# Pairing a minibinder with a strand of a WYL domain protein

A cysteine, flanked by a glutamate and a serine, sits in a β-strand of the target, a WYL domain-containing protein from Bacillaceae. A 78-residue minibinder is modelled alongside this strand. The structures and outcomes described here are all computed, and none has been measured.

Target sequence: MIRIIERSLVDRCPIEIIYMNSELECSKRRILVKKVQKEYILAYCYFRKDIRNFRIHDILAASPILFHSGRTLSRPDYTK

Starting binder: NFEKEVERVYKIMNEIVEELKKKHKVKKMVFGLEAKPINLGGLPAVIFIIEVIFKVRSKKEGLQIMNDIMKMLEERLQ

The predicted pose of the binder on its target:
């Protein structure tokens, strides 16, 4: 997971995350990682069109975006 | 073909949401869809930005539902 987040920062590429907030609201979000800190990442959220903090512990999954033939699906097993 | 592809994806997302709400007995599940026409070296293409938000009873349930979403999207967006 953290490797995918770091790649988004280094390669300047969007990723998709599964995020769980403190109210048990689960979401799938497309983000562009801007900064990685110890407990948080700073990222641009594409749907909200703003920069937000995401607690790393609350990120349940991350995957790269495969932009191929108009698809928006993320591959769940990137590290293979 | 742009407008028809957007309509197709929107319809698929509605179907997925309705099916998973019933399967997992989730009362609140919504999605957001944004489509942007682009040119890739002169070839028209569409970027889809999909957000899905739903309330769960546990972290495990959230991961199970999200895994189902990704599988169904992969199967239906060929």
């Amino acid at each position: 997971m953290i490797r995918i987040i770091e790649r988004s920062l280094v390669d300047r590429c969007p990723i998709e995350i599964i995020y769980m907030n403190s109210e048990l609201e689960c979401s799938k979000r497309r983000i562009l990682v801007k900064k990685v800190q110890k407990e948080y990442i700073l990222a641009y959220c594409y749907f909200r069109k703003d920069i937000r903090n995401f607690r790393i512990h609350d990120i349940l999954a991350a995957s790269p975006i495969l932009f191929h033939s108009g698809r928006t699906l993320s591959r769940p097993d990137y590290t293979k | 073909n742009f407008e028809k592809e957007v309509e197709r994806v929107y319809k698929i997302m509605n179907e997925i949401v309705e099916e998973l709400k019933k399967k997992h007995k989730v009362k609140k599940m919504v999605f957001g869809l944004e489509a942007k026409p682009i040119n890739l070296g002169g070839l028209p293409a569409v970027i889809f930005i999909i957000e899905v938000i739903f309330k769960v009873r546990s972290k495990k349930e959230g991961l199970q539902i999200m895994n189902d979403i990704m599988k169904m999207l992969e199967e239906r967006l060929q």

At the start, the binder's second strand forms backbone hydrogen bonds with that cysteine, C26, and with target K28 and R30. Its second helix covers target I18 and L60, while binder E34 pairs with target K49. Each design changes the binder and is compared with the working design, the best one so far.

## 1. L63→A

The change L63→A, in the second helix, is expected to hurt. Leucine rests against target L60, whereas the alanine variant cannot be placed on the target with confidence. A methyl group is probably too short to maintain this hydrophobic contact, and leucine stays.

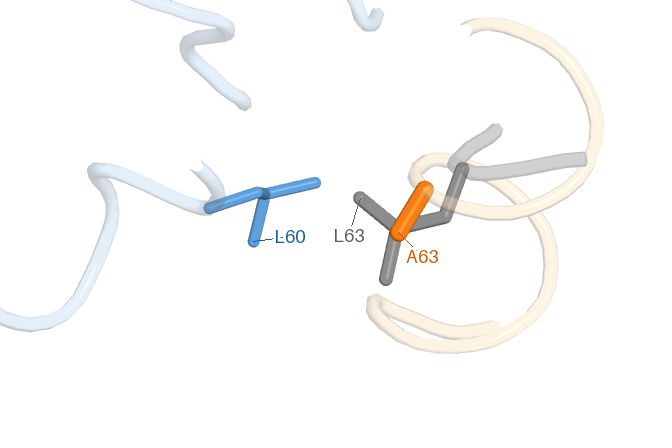
L63→A near target L60, with the old side chain in gray, the new one in orange and the target residue in blue. In every panel, a dashed line is a polar contact in that particular model; the text follows the consensus of the predictions, so the two can differ.

## 2. L63→V

At the same position, L63→V is a predicted loss. Again, no reliable binding arrangement emerges. Valine is hydrophobic, but it is shorter than leucine and less suited to a helix, and either property could loosen the contact with target L60. The starting sequence remains the working design.

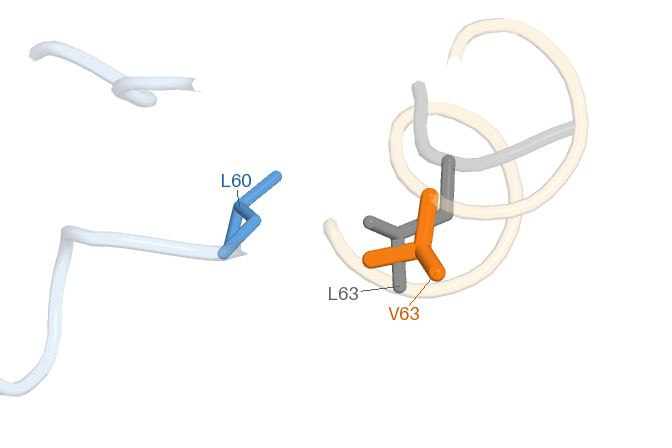
L63→V, shown with target L60.

## 3. I69→F

Farther along the second helix, I69→F brings a predicted gain. Neither residue holds a consistent contact with the target, so the interface does not explain the result. The ring may improve packing within the binder. F69 is carried forward.

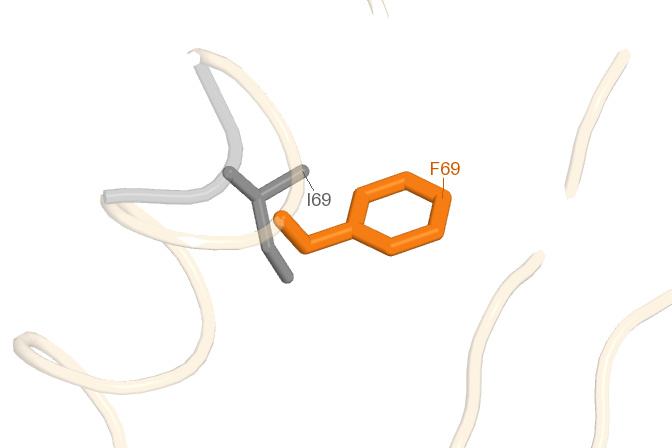
I69→F, with no target residue near enough to be drawn.

## 4. V52→W

V52→W, in the second strand, is expected to reduce affinity sharply. Valine pairs backbone to backbone with target K28, but with tryptophan the complex is no longer confidently modelled. The bulky indole probably cannot fit while the strands stay paired. Valine is retained.

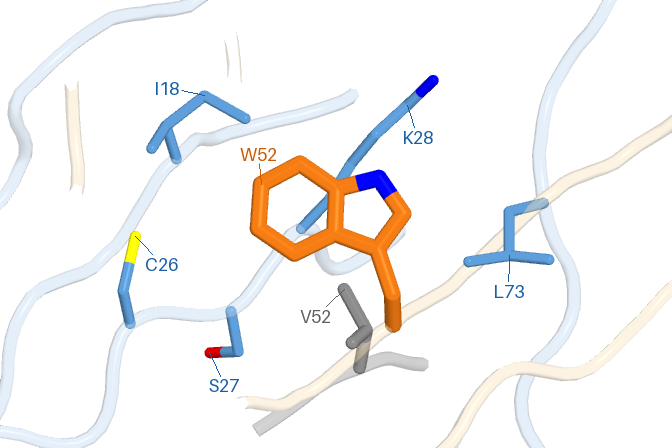
V52→W among target I18, C26, S27, K28 and L73.

## 5. F54→A

A large predicted gain follows from F54→A, in the same strand. Phenylalanine lies against target C26, and alanine gives up that packing while keeping the backbone hydrogen bond to it. Elsewhere, binder V56 now meets target C26, binder E51 meets target R29, and binder L63 reaches target I18. Binder I53 and V56 lose their packing against target S27 and L24, respectively.

Removing the ring seems to let the surrounding surfaces settle together, which suggests that a side chain can touch the target and still obstruct a better fit. A54 joins F69 in the working design.

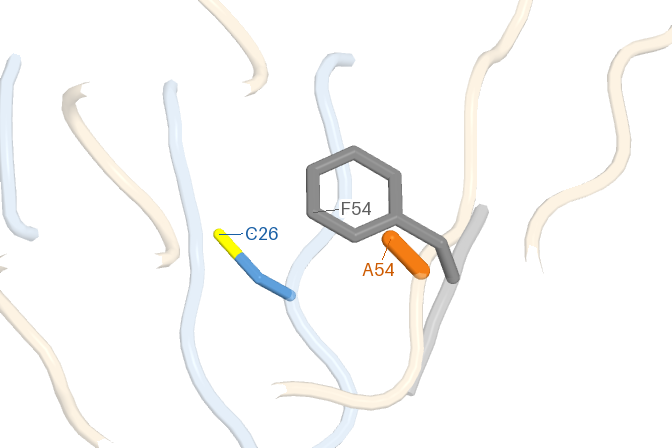
F54→A beside target C26.

## 6. E5→D

In the first helix, E5→D leaves predicted affinity about the same. Glutamate forms a salt bridge with target R71 that the shorter aspartate does not sustain. That pair apparently contributes little, as is common for charges exposed to water. The working design keeps E5.

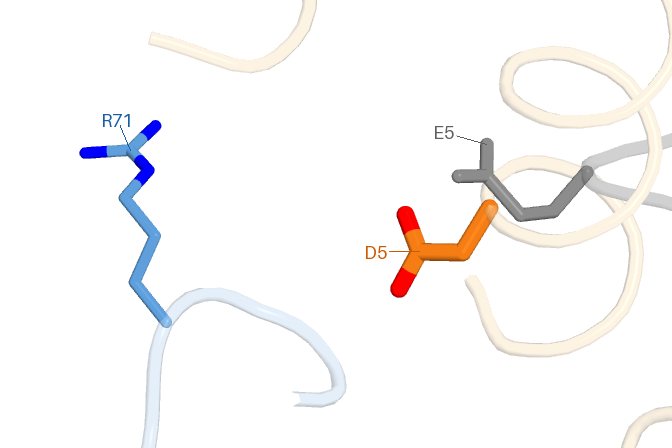
E5→D, shown with target R71.

## 7. I47→D

I47→D, early in the second strand, is expected to help greatly. Isoleucine has no lasting partner on the target, whereas aspartate forms a salt bridge with target R30. The neighbouring binder residue, F48, also gains a backbone hydrogen bond to that arginine. The carboxylate plausibly both complements the positive charge and holds the arginine near the binder's backbone. D47 is adopted.

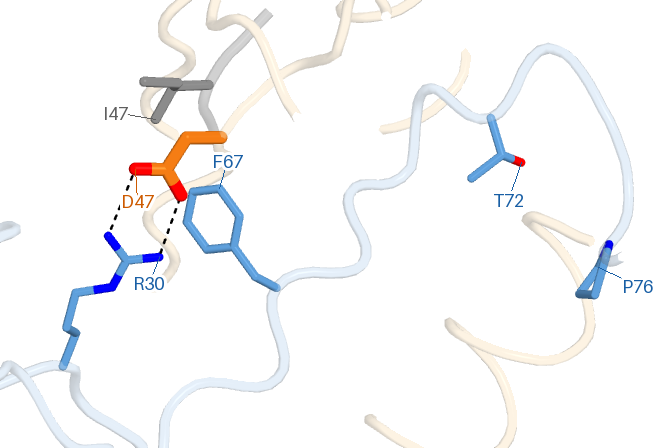
I47→D with target R30, F67, T72 and P76.

## 8. D47→A

With D47→A, predicted affinity falls. The salt bridge to target R30 disappears, and new packing between binder A45 and target T72 does not compensate. Since both isoleucine and the small alanine fare worse than aspartate, its advantage probably comes from charge more than from reduced bulk. D47 stays.

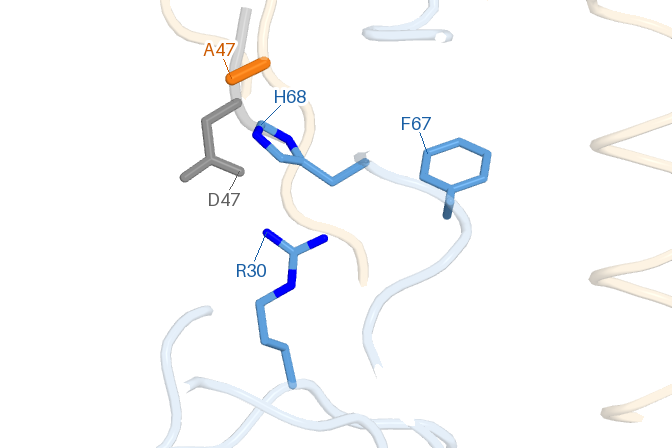
D47→A with target R30, F67 and H68.

## 9. I53→V

Trimming a second-strand side chain through I53→V makes little predicted difference. Both residues lean on target E25, and both have the β-branched shape that suits a strand. The extra carbon of isoleucine appears dispensable, though the working design retains it.

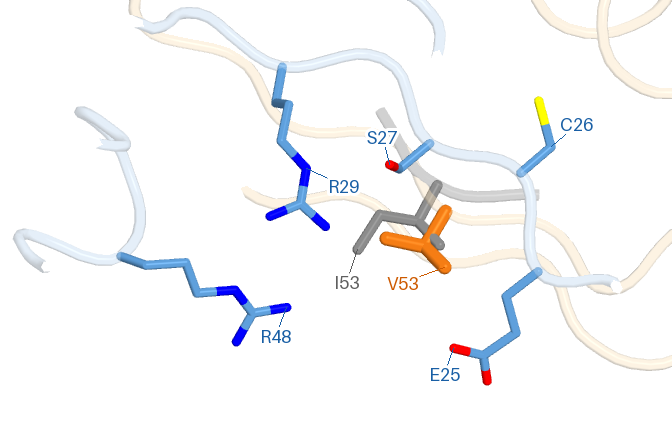
I53→V near target E25, C26, S27, R29 and R48.

## 10. V46→I

V46→I is expected to be neutral. Near the beginning of the second strand, valine only grazes target S69 and R71, and isoleucine has similarly faint contact with target R71, T72 and L73. The added bulk seems to find no pocket to fill, and valine stays.

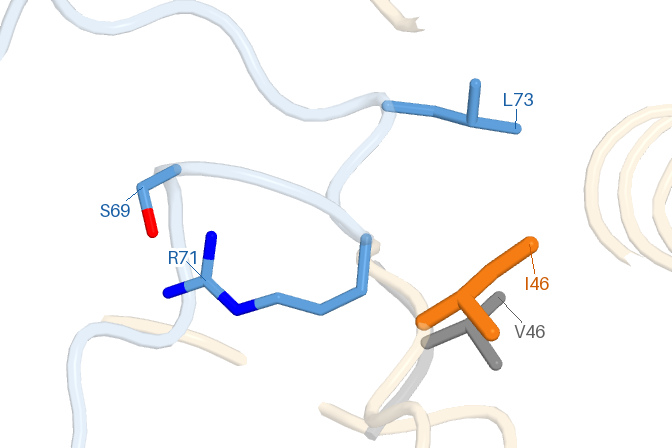
V46→I beside target S69, R71 and L73.

## 11. G62→W

In the second helix, G62→W produces a large predicted loss. Glycine lies just within reach of target C26. Tryptophan presses against target I18, C26 and S27, while binder F48 and I50 gain packing on target L73, and binder I50 on target K28 as well.

However, binder K55, V56 and L63 lose their packing with target L24, M20 and I18, respectively. The indole probably acts as a wedge, making its own contacts at the expense of a close fit around it. Glycine is kept.

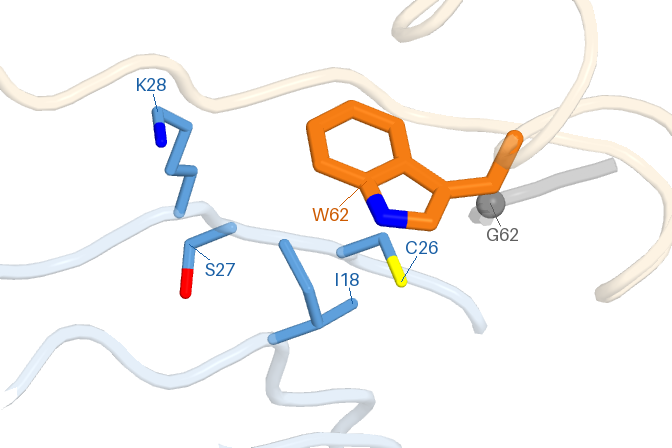
G62→W with target I18, C26, S27 and K28.

## 12. L63→F

L63→F is expected neither to help nor to hurt. Phenylalanine preserves leucine's contacts with target I18 and L60 and adds target A61. Binder D47 also gains a hydrogen bond to target T72, and binder K59 a salt bridge to target D58. Taken with the alanine and valine designs, this suggests that the position needs a hydrophobic group with enough reach, which leucine already supplies. L63 remains.

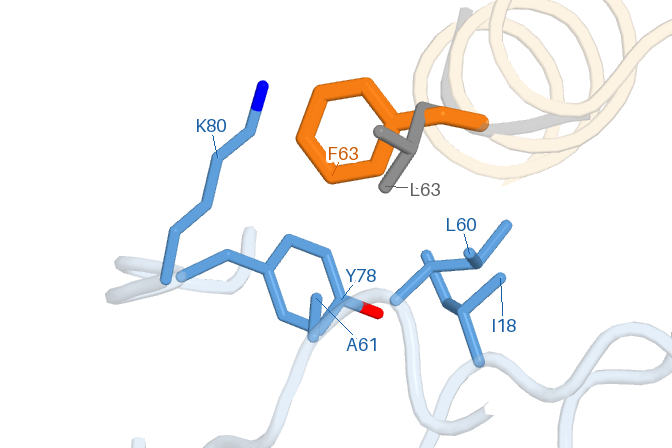
L63→F among target I18, L60, A61, Y78 and K80.

## 13. S58→Y

The prediction is essentially unmoved by S58→Y, in the loop before the second helix. Serine and tyrosine each just brush target M20, so the ring apparently buries little extra surface. The change is not carried forward.

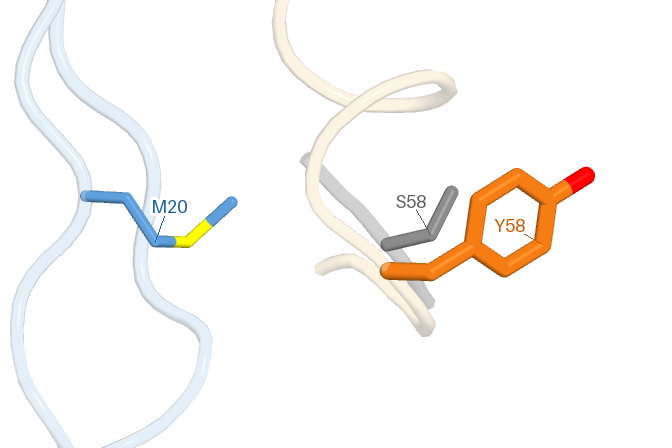
S58→Y near target M20.

## 14. V46→K

Adding a positive charge with V46→K has no clear effect on predicted affinity. Valine's marginal contacts with target S69 and R71 vanish, and lysine finds no stable partner, although binder L77 now meets target L73. The flexible lysine may simply turn toward solvent. V46 stays in place.

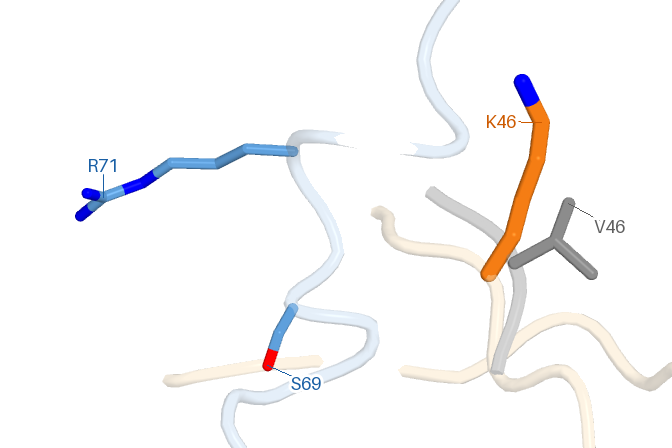
V46→K with target S69 and R71.

## 15. A45→L

A45→L, in the second strand, comes out level with the working design in the predictions. Alanine makes no persistent target contact, while leucine reaches target F67. Leucine is a reasonable partner for an aromatic ring, but this contact with a target loop may be too exposed to add much. Alanine is retained.

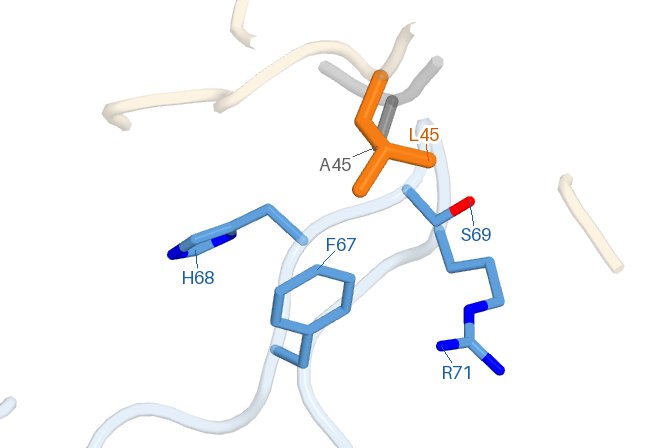
A45→L near target F67, H68, S69 and R71.

## 16. I50→P

Midway along the second strand, I50→P is expected to reduce affinity. In the working design, isoleucine lightly touches target E16, K28, R29 and R30, and proline keeps only the faint contact with K28. Proline lacks a backbone amide hydrogen and restricts backbone angles, so the likely cost is distortion of the pairing strand. The change is dropped.

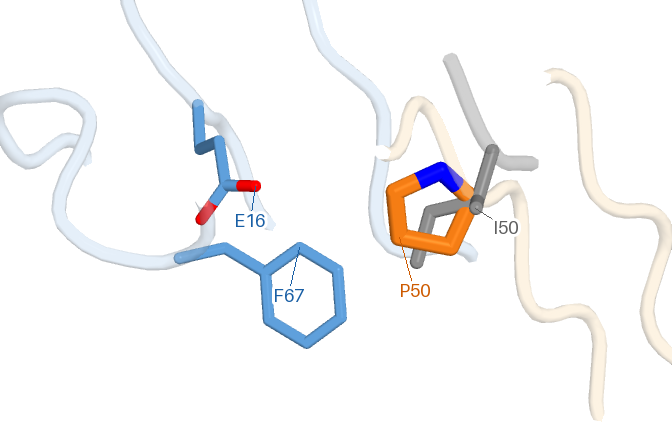
I50→P, shown with target E16 and F67.

## 17. I50→L

Predicted binding holds steady with I50→L. Leucine skims target K28, R29 and R30, as isoleucine does, and trades target E16 for L73. Binder F48 gains packing against target L73 and binder K59 pairs with target D58, without net benefit. Tolerance of leucine supports the idea that proline's penalty arises in the backbone. I50 is kept.

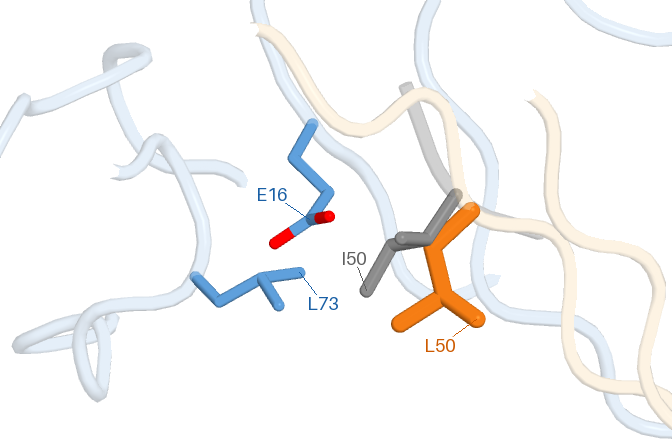
I50→L with target E16 and L73.

## 18. V46→S

V46→S yields neither a predicted gain nor a loss. Serine makes glancing contact with target R71 and T72, much as valine does with target S69 and R71. With hydrophobic, charged and small polar residues performing alike, this position appears to contribute little to recognition. The working design is unchanged.

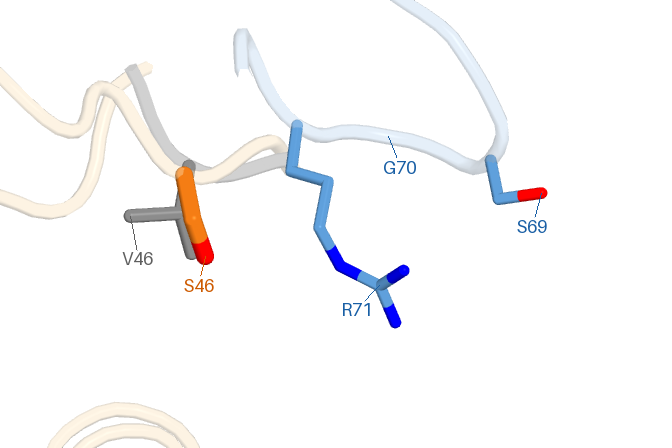
V46→S beside target S69, G70 and R71.

## The resulting design

The best design overall is design 7, which carries I47→D/F54→A/I69→F. Its interface is confidently modelled, and it represents a large predicted gain over the start.

Final binder: NFEKEVERVYKIMNEIVEELKKKHKVKKMVFGLEAKPINLGGLPAVDFIIEVIAKVRSKKEGLQIMNDFMKMLEERLQ

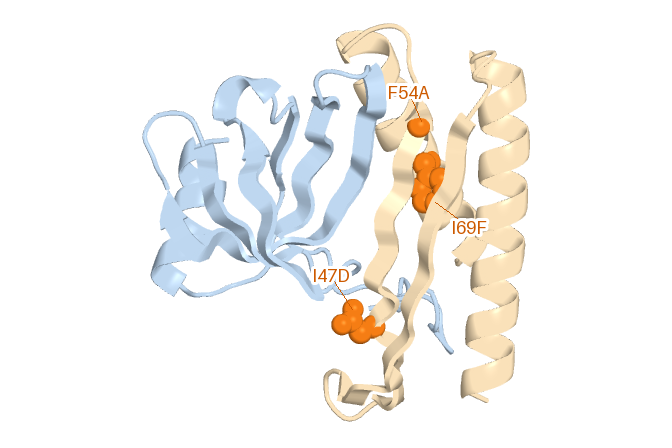
The whole final complex, with the target in pale blue, the binder in pale orange and the side chains that differ from the start as orange spheres.

## What the target wants from a binder

The predictions favor an undistorted strand running along the target's own, with the backbones of binder V52, A54 and the adjoining loop residue V56 bonded to target K28, C26 and L24, respectively. Compact side chains suit this region: valine at binder position 52, alanine at 54 and glycine at 62 in the nearby helix.

Acidic residues complement the target's basic ones. The best-supported case is binder D47 opposite target R30. In the final model, binder E51 also pairs with target R29 and R48, and binder E34 with target K49, although neither position is varied.

The target's I18 and L60 favor a sizeable hydrophobic partner, leucine or phenylalanine, at binder position 63. Binder V56, K59 and M66 cover the rest of this patch, including target M20. Phenylalanine is preferred to isoleucine at binder position 69, for reasons the contacts do not reveal.

The predictions disfavor tryptophan at binder positions 52 and 62, phenylalanine at 54, proline at 50, short side chains at 63 and loss of the acid at 47. Positions 5, 45, 46, 53 and 58 tolerate the changes tried, and extra contacts alone do not reliably raise predicted affinity.